# Antibody mutations at the surface of UNC-52

Our target, from the Caenorhabditis elegans basement membrane proteoglycan UNC-52: KDRLMFAGDAEGVTISDIEERTIDRNTPFSFFKTGYLTFDGTTDGVAKYWRLPQRFLGDKVTAYGGKMEFEIEFSGSGHHSSEPMVVLKGNQNILVHRVRNQEHVLRSDSPVRITVETYETNYEQLNGAAATREDLLMVLADLDAFLIRATHVAHQTSTSLGDVSWEIAVDRYTPDGLALEVEQ

Our starting antibody Fv: VH: QVQLQQWGAGLLKPSETLSLTCAVYRGTFENYYWTWFRQPPGKGLEWIGEIYHRGSTNYNPSLRGRVSISVDTSKKQFSLKLRSVNAADTAVYYCARGQNFQWFDSWGQGTLVTVSS VL: EIVLTQSPGTLSLSPGERATLSCRASQSVTQSYLAWYQQTPGQAPRLLIYGASHRATGIPDRFSGSGSGTDFTLTISRLEPEDFVVYFCQQYSYTPYTFGPGTKVDIK

Computed backbone of the complex, before any changes:
Amino acid sequence: KDRLMFAGDAEGVTISDIEERTIDRNTPFSFFKTGYLTFDGTTDGVAKYWRLPQRFLGDKVTAYGGKMEFEIEFSGSGHHSSEPMVVLKGNQNILVHRVRNQEHVLRSDSPVRITVETYETNYEQLNGAAATREDLLMVLADLDAFLIRATHVAHQTSTSLGDVSWEIAVDRYTPDGLALEVEQ
Amino acid sequence: QVQLQQWGAGLLKPSETLSLTCAVYRGTFENYYWTWFRQPPGKGLEWIGEIYHRGSTNYNPSLRGRVSISVDTSKKQFSLKLRSVNAADTAVYYCARGQNFQWFDSWGQGTLVTVSS
Amino acid sequence: EIVLTQSPGTLSLSPGERATLSCRASQSVTQSYLAWYQQTPGQAPRLLIYGASHRATGIPDRFSGSGSGTDFTLTISRLEPEDFVVYFCQQYSYTPYTFGPGTKVDIK
Repeated sequence: KDRLMFAGDAEGVTISDIEERTIDRNTPFSFFKTGYLTFDGTTDGVAKYWRLPQRFLGDKVTAYGGKMEFEIEFSGSGHHSSEPMVVLKGNQNILVHRVRNQEHVLRSDSPVRITVETYETNYEQLNGAAATREDLLMVLADLDAFLIRATHVAHQTSTSLGDVSWEIAVDRYTPDGLALEVEQ
Repeated sequence: QVQLQQWGAGLLKPSETLSLTCAVYRGTFENYYWTWFRQPPGKGLEWIGEIYHRGSTNYNPSLRGRVSISVDTSKKQFSLKLRSVNAADTAVYYCARGQNFQWFDSWGQGTLVTVSS
Repeated sequence: EIVLTQSPGTLSLSPGERATLSCRASQSVTQSYLAWYQQTPGQAPRLLIYGASHRATGIPDRFSGSGSGTDFTLTISRLEPEDFVVYFCQQYSYTPYTFGPGTKVDIK
């Protein structure tokens, strides 16, 4: 289980665009909220992502059937972003997760915990096609990028990321009602 | 291929509670949105609401005060209750499996519910 | 809520002809989250197309979808006898998820 606690340290997280270009290198993070990494450089209207550090990358096939969790909070107003919440890139493929009914889930100054179970049913390709199990396993086999959305609304003044974790499958959920199929 | 089978009483009197159950066979119960629809005779489909396998729900605002959807993960079943029915609730009711991005690829056989006047 | 309209209400065609069905939304359907279903009388709907243009598993190549924003089209390139039924569009960009009133494809 990989985890980011943000106890006064960014733990290798950076800010990037969706192309993974690091931006706003000179804007400091703040840690006023215990367990959160906070960034105030979102006023320019540019779509930004938290870029997770190397320990979340590489061979992550064992994460299939587990879950990733993180907390977000933002301050701002206006139209909700159409950008994906999670972007996974690996083996020359890109899969995205989008928050369902985000206008009801994501509200200014209201922290929310996002849970994404690591199954293909929670991802789509950039063109909108459903991800297959093979798509997801290939991305996880050589994960090159793990991005979490940092810009959530049009007129955002600050954004925070907290308590990031990624864990392996839990046997208490027979993943498809036929657990033998998952092990193959 | 996943199969949905639904059951429940099809004839109700006004003010009674509609209760339907849908069972899921030959597929994964986890990671889907288990959904109820209705279709009044000769009319279009109406989304009633959904439940995620972990129990979170989302309902059509037009029915929110009268509807509840529940899940029994151990039995791979989910149920619809619609309180205080009237003649306008007469419809064929369907359960369906929703993907995370809410198209519905598998449907139950349908249950005609008639509310007598 | 997003209101979907469909045209025509009834489309009278012969087997082998091309059918073109339209769906219009009252506001933009973001991410092209629009699906098409086929419904035979007395039966549950059958998913044909999702994401405006992606065929569901097991759906024949004669079914295709296109469009974005507020205007979407289902095309059946060559009508088979079993295709003379009702077709619905459905948006899933915003709750409540809504359906169009349907287009009936009649044999003539």

The site centres on two stretches of the target, Arg98 to Glu103 and Glu117 to Ala131, much of them loop. At the start, target Arg100 pairs with heavy Glu50, target Glu117 pairs with heavy Arg54, and heavy CDR3 lies across both stretches. Antibody residues are called heavy or light, and numbering is sequential along each chain. All structures and outcomes here are computed predictions, untested by experiment. The starting antibody is our first working design.

1. The predicted effect of heavy Asn31Gln on binding is neutral. In heavy CDR1, the asparagine rests against target Tyr119. Glutamine keeps that contact and adds packing and hydrogen bonding to target Thr121. The extra contacts bring no evident advantage, so the working design stays as it is.

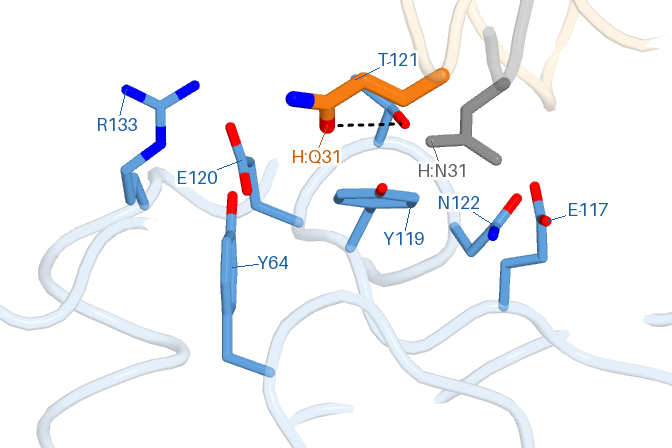
Heavy Asn31Gln near target Tyr119 and Thr121, with the old side chain gray, the new one orange and target residues blue. The close-ups each come from a single predicted structure, whose polar contacts are dashed; the text follows the consensus of the predictions, so the two can differ.

2. Introduce heavy Asn31Met and what you get is a steep decline in predicted binding. The complex is too uncertain for us to read new contacts. Since glutamine is similarly long and is tolerated, the trouble may be methionine's hydrophobic character. We keep asparagine.

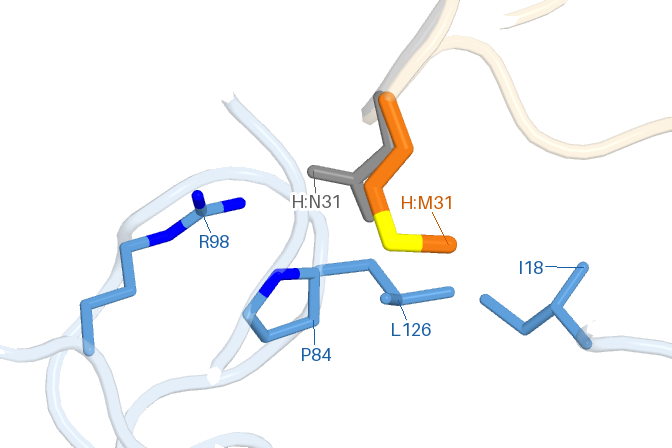
Heavy Asn31Met, with the old binder laid onto the new pose, near target Pro84, Arg98 and Leu126.

3. Judged against the working design, heavy Asn31Gly confers improved binding in the model. The side-chain contact with target Tyr119 goes, but the glycine backbone hydrogen bonds to target Thr121, and heavy Glu30 now leans on the tyrosine. Glycine's small size and flexibility may let the loop settle more comfortably. We carry it forward.

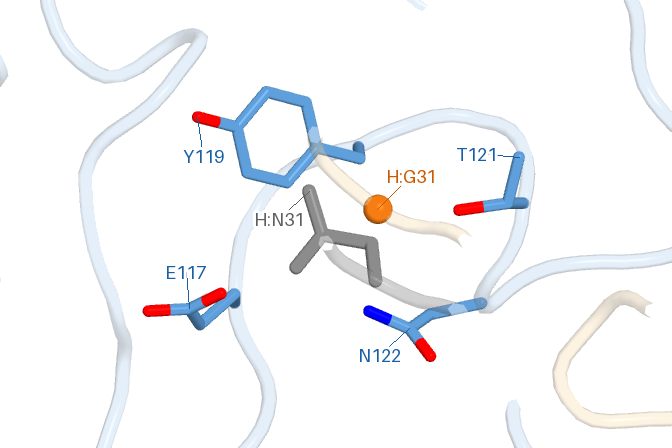
Heavy Asn31Gly beside target Tyr119 and Thr121.

4. In the heavy Arg54Asn variant, predicted recognition of the target is far poorer than in the working design. This heavy CDR2 arginine lies against target Glu117 and forms a salt bridge with it. With asparagine, no reliable arrangement emerges. A short, neutral side chain plausibly gives up both the packing and the charge pairing, and we keep arginine.

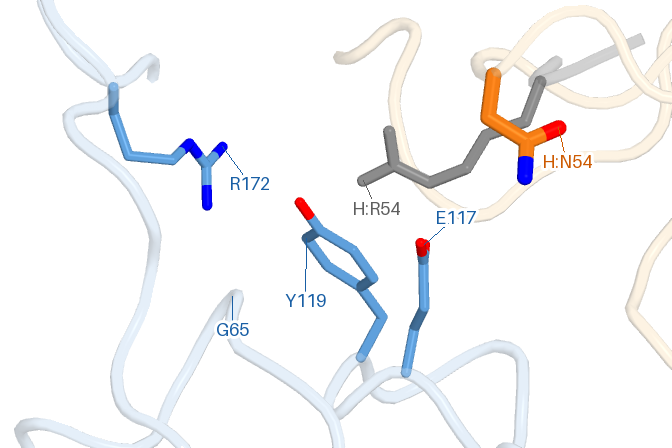
Heavy Arg54Asn with target Glu117, Tyr119 and Arg172.

5. The modelled interaction between the target and the heavy Arg54Trp variant suffers. Tryptophan still touches target Glu117, reaches target Glu181 and removes a positive charge near target Arg172. But the salt bridge goes, as does the hydrogen bond from light Tyr33 to target Glu124. The added packing apparently falls short of compensating, so arginine stays.

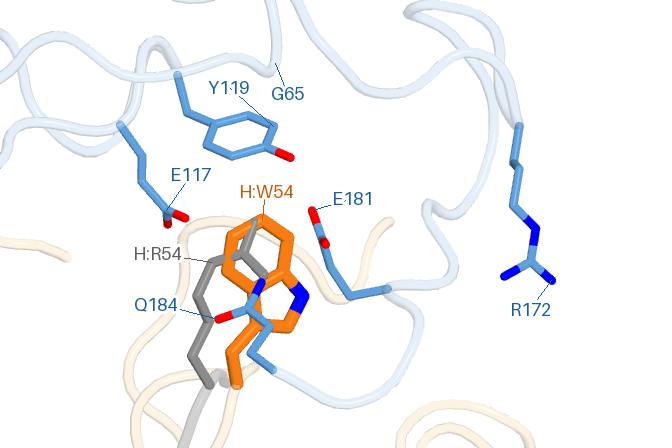
Heavy Arg54Trp among target Glu117, Arg172 and Glu181.

6. The effect of heavy Gln99His on computed binding, judged against the working design, is neutral. In heavy CDR3, glutamine sits against target Thr121, which histidine only grazes. Contacts elsewhere come and go, perhaps cancelling out, and we do not adopt the mutation.

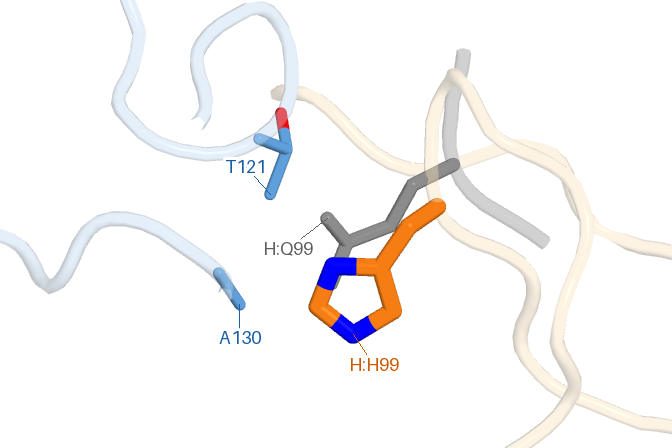
Heavy Gln99His near target Thr121 and Ala130.

7. Introduce heavy Gln99Arg and you get an improvement in predicted binding. Arginine preserves the contact with target Thr121 and adds hydrogen bonds to the backbone of target Glu120 and Ala131. Its long side chain, tipped with hydrogen-bond donors, seems to reach carbonyls that glutamine and histidine miss. It joins the working design.

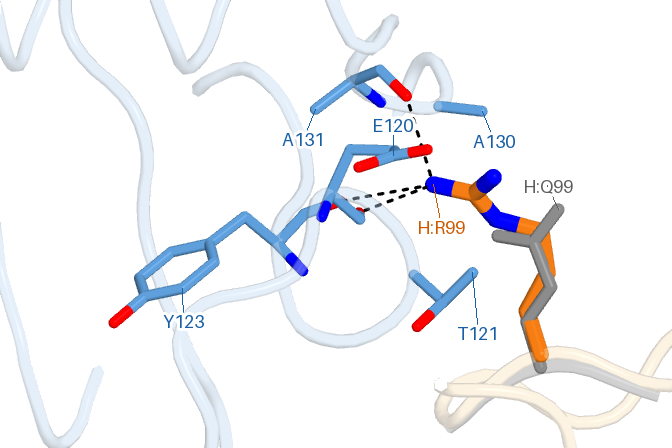
Heavy Gln99Arg with target Glu120, Thr121 and Ala131.

8. Judged against the working design, light His54Phe confers essentially no change in expected binding. In light CDR2, histidine lies along target Asn127, Gly128 and Ala129, hydrogen bonding to the backbone of the first. Phenylalanine loses the bond but covers the same residues, suggesting that a flat ring does much of the job. Histidine stays.

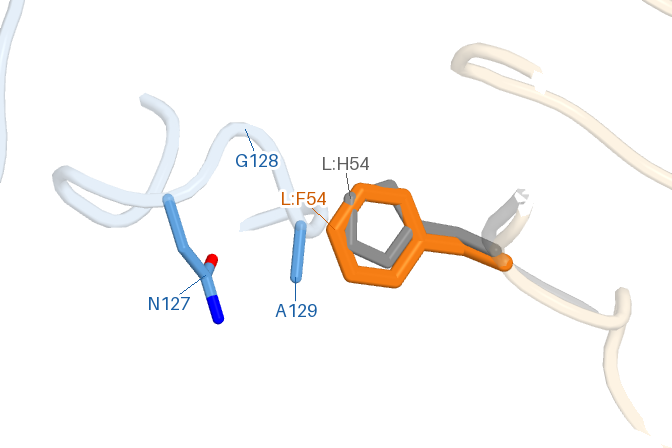
Light His54Phe alongside target Asn127, Gly128 and Ala129.

9. In the heavy Arg54Tyr + heavy Phe101His variant, modelled recognition is about equal to that of the working design. Tyrosine touches target Glu117 without a salt bridge, while neighbouring heavy His53 gains a hydrogen bond to that glutamate. In heavy CDR3, the new histidine keeps contact with target Arg98, bonds to its backbone and meets target Arg100, but gives up target Asn122, Tyr123 and Glu124. Gains may offset losses, though we cannot separate the mutations. Neither is kept.

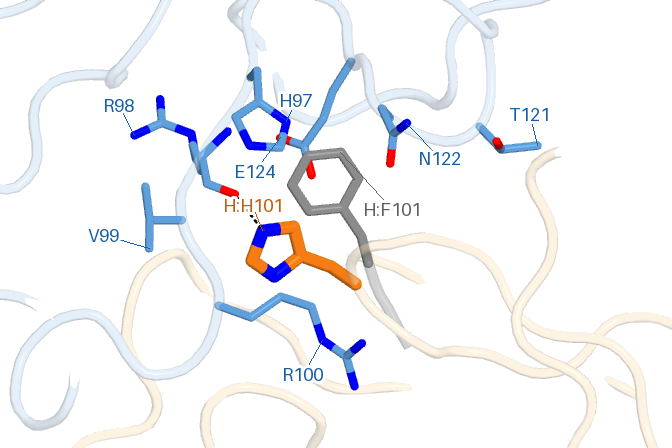
Heavy Phe101His near target Arg98, Arg100 and Glu124.

10. The predicted interaction between the target and the heavy Arg99Asp + light His54Lys variant suffers badly. No trustworthy pose results, so we reason from the old contacts. Aspartate would offer a negative charge to the backbone carbonyls of target Glu120 and Ala131, and lysine removes the ring covering target Asn127 to Ala129. Either or both could be responsible, and we drop the pair.

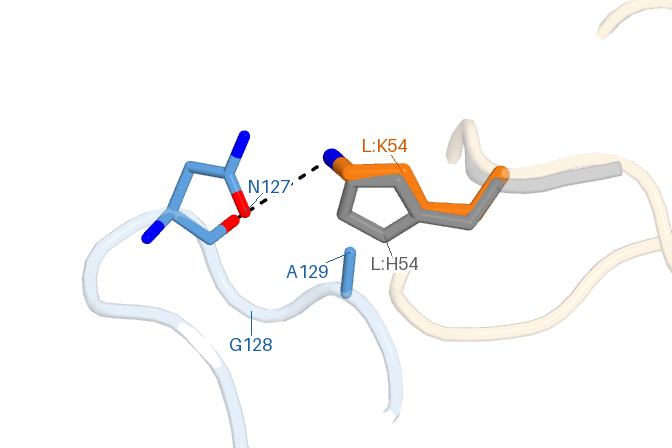
Light His54Lys with target Asn127, Gly128 and Ala129.

11. The computed effect of heavy Asn100Tyr + heavy Phe101Tyr on binding is an improvement. Heavy Tyr100 retains the contacts with target Arg100, Thr121 and Asn122, reaches target His97 and adds hydrogen bonding to target Arg100. The bond that asparagine makes to the backbone of target Arg98 passes to heavy Tyr101, which still lies against target Arg98, Tyr123 and Glu124. Rings that can also hydrogen bond seem to suit this polar surface, although neither mutation can take sole credit. Both go forward.

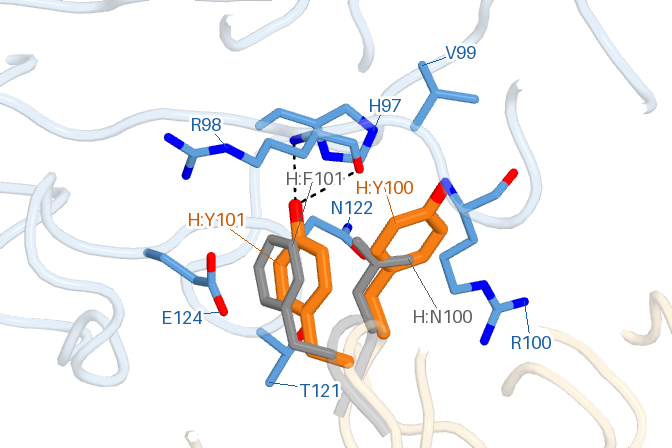
Heavy Asn100Tyr + heavy Phe101Tyr among target His97, Arg98, Arg100 and Glu124.

12. Introduce heavy Tyr52Lys + light Tyr94Gln and you get a slight decline in predicted binding. In heavy CDR2, lysine replaces a hydrogen bond to target Glu117 with a salt bridge, but heavy Arg54 loses its own, so the charge pair merely changes hands. In light CDR3, glutamine touches target His104 and abandons tyrosine's hydrogen bond and packing with target Glu103. The exchanges appear to leave a small net cost, and both tyrosines stay.

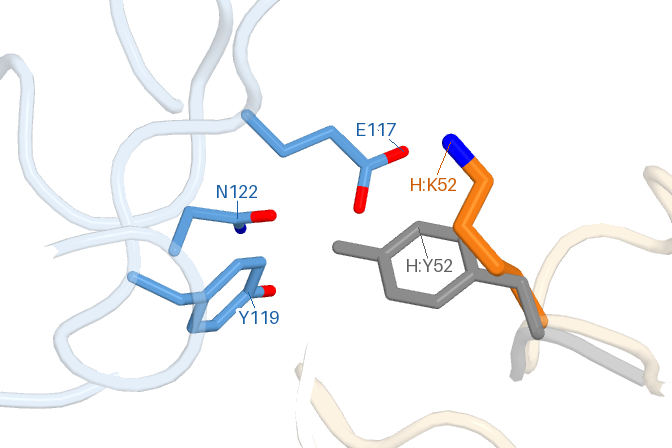
Heavy Tyr52Lys beside target Glu117, Tyr119 and Asn122.

13. Judged against the working design, heavy Glu50Gln + heavy Tyr101Phe confers greatly diminished binding in the model. The antibody's placement becomes uncertain. Glutamine removes the heavy CDR2 charge that pairs with target Arg100, and phenylalanine removes a hydroxyl near target Arg98. Earlier designs tolerate that phenylalanine, so the lost charge is the likelier cause, though it is not tested alone. We keep neither.

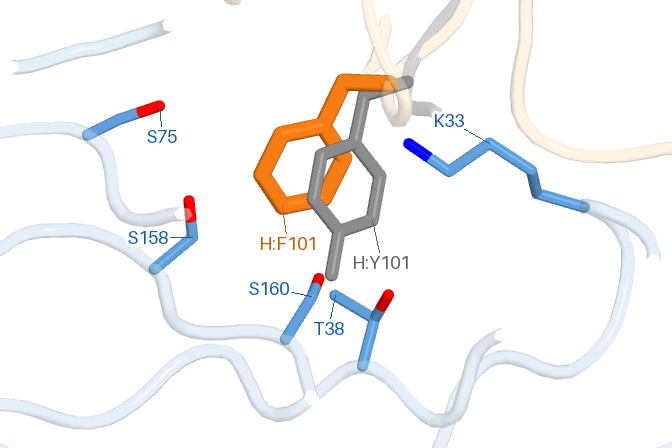
Heavy Tyr101Phe, with the old binder laid onto the new pose, near target Lys33, Thr38 and Ser158.

14. In the heavy Tyr32Leu + light Tyr94His variant, predicted recognition is poorer than in the working design. Leucine in heavy CDR1 still meets target Thr121, and histidine still hydrogen bonds to target Glu103, though without tyrosine's packing. Further away, heavy Arg99 loses its bonds to the target backbone, and light Thr95 loses a bond to target Asn101. One or both tyrosines may help position the surrounding loops, and we retain them.

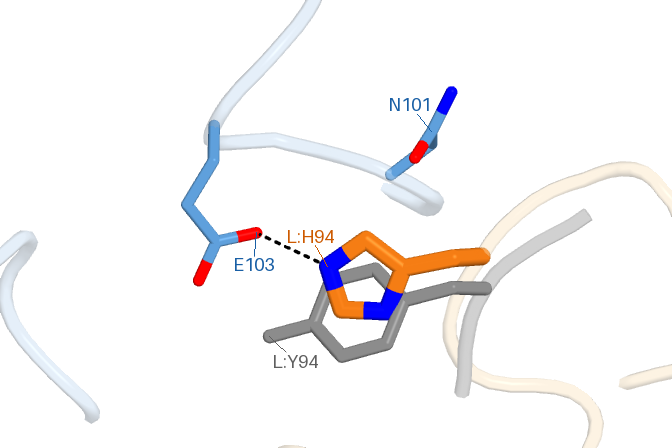
Light Tyr94His near target Asn101 and Glu103.

The best design of the series therefore carries Asn31Gly + Gln99Arg + Asn100Tyr + Phe101Tyr, all in the heavy chain. It is predicted to bind far better than the start, and its interface is modelled with confidence.

Its sequence: VH: QVQLQQWGAGLLKPSETLSLTCAVYRGTFEGYYWTWFRQPPGKGLEWIGEIYHRGSTNYNPSLRGRVSISVDTSKKQFSLKLRSVNAADTAVYYCARGRYYQWFDSWGQGTLVTVSS VL: EIVLTQSPGTLSLSPGERATLSCRASQSVTQSYLAWYQQTPGQAPRLLIYGASHRATGIPDRFSGSGSGTDFTLTISRLEPEDFVVYFCQQYSYTPYTFGPGTKVDIK

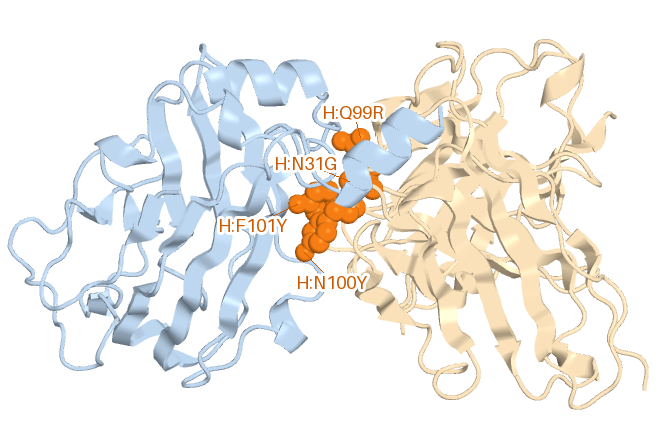
The final complex, with the target pale blue, the antibody pale orange and side chains that differ from the start as orange spheres.

So what does this target want? At the centre, the predictions favor heavy Arg99 donating hydrogen bonds to the target backbone, with tyrosines at heavy 100 and 101 spread over target His97, Arg98, Arg100 and Asn122 to Glu124. They favor an acid at heavy 50 facing target Arg100, arginine at heavy 54 facing target Glu117, and glycine at heavy 31 beside target Thr121. Around these, they support a flat ring at light 54 and, on the evidence of paired mutations, tyrosines at heavy 32, heavy 52 and light 94.

They argue against methionine at heavy 31 and asparagine or tryptophan at heavy 54. With less certainty about the individual cause, they also disfavor a neutral heavy 50, an acid at heavy 99 and lysine at light 54.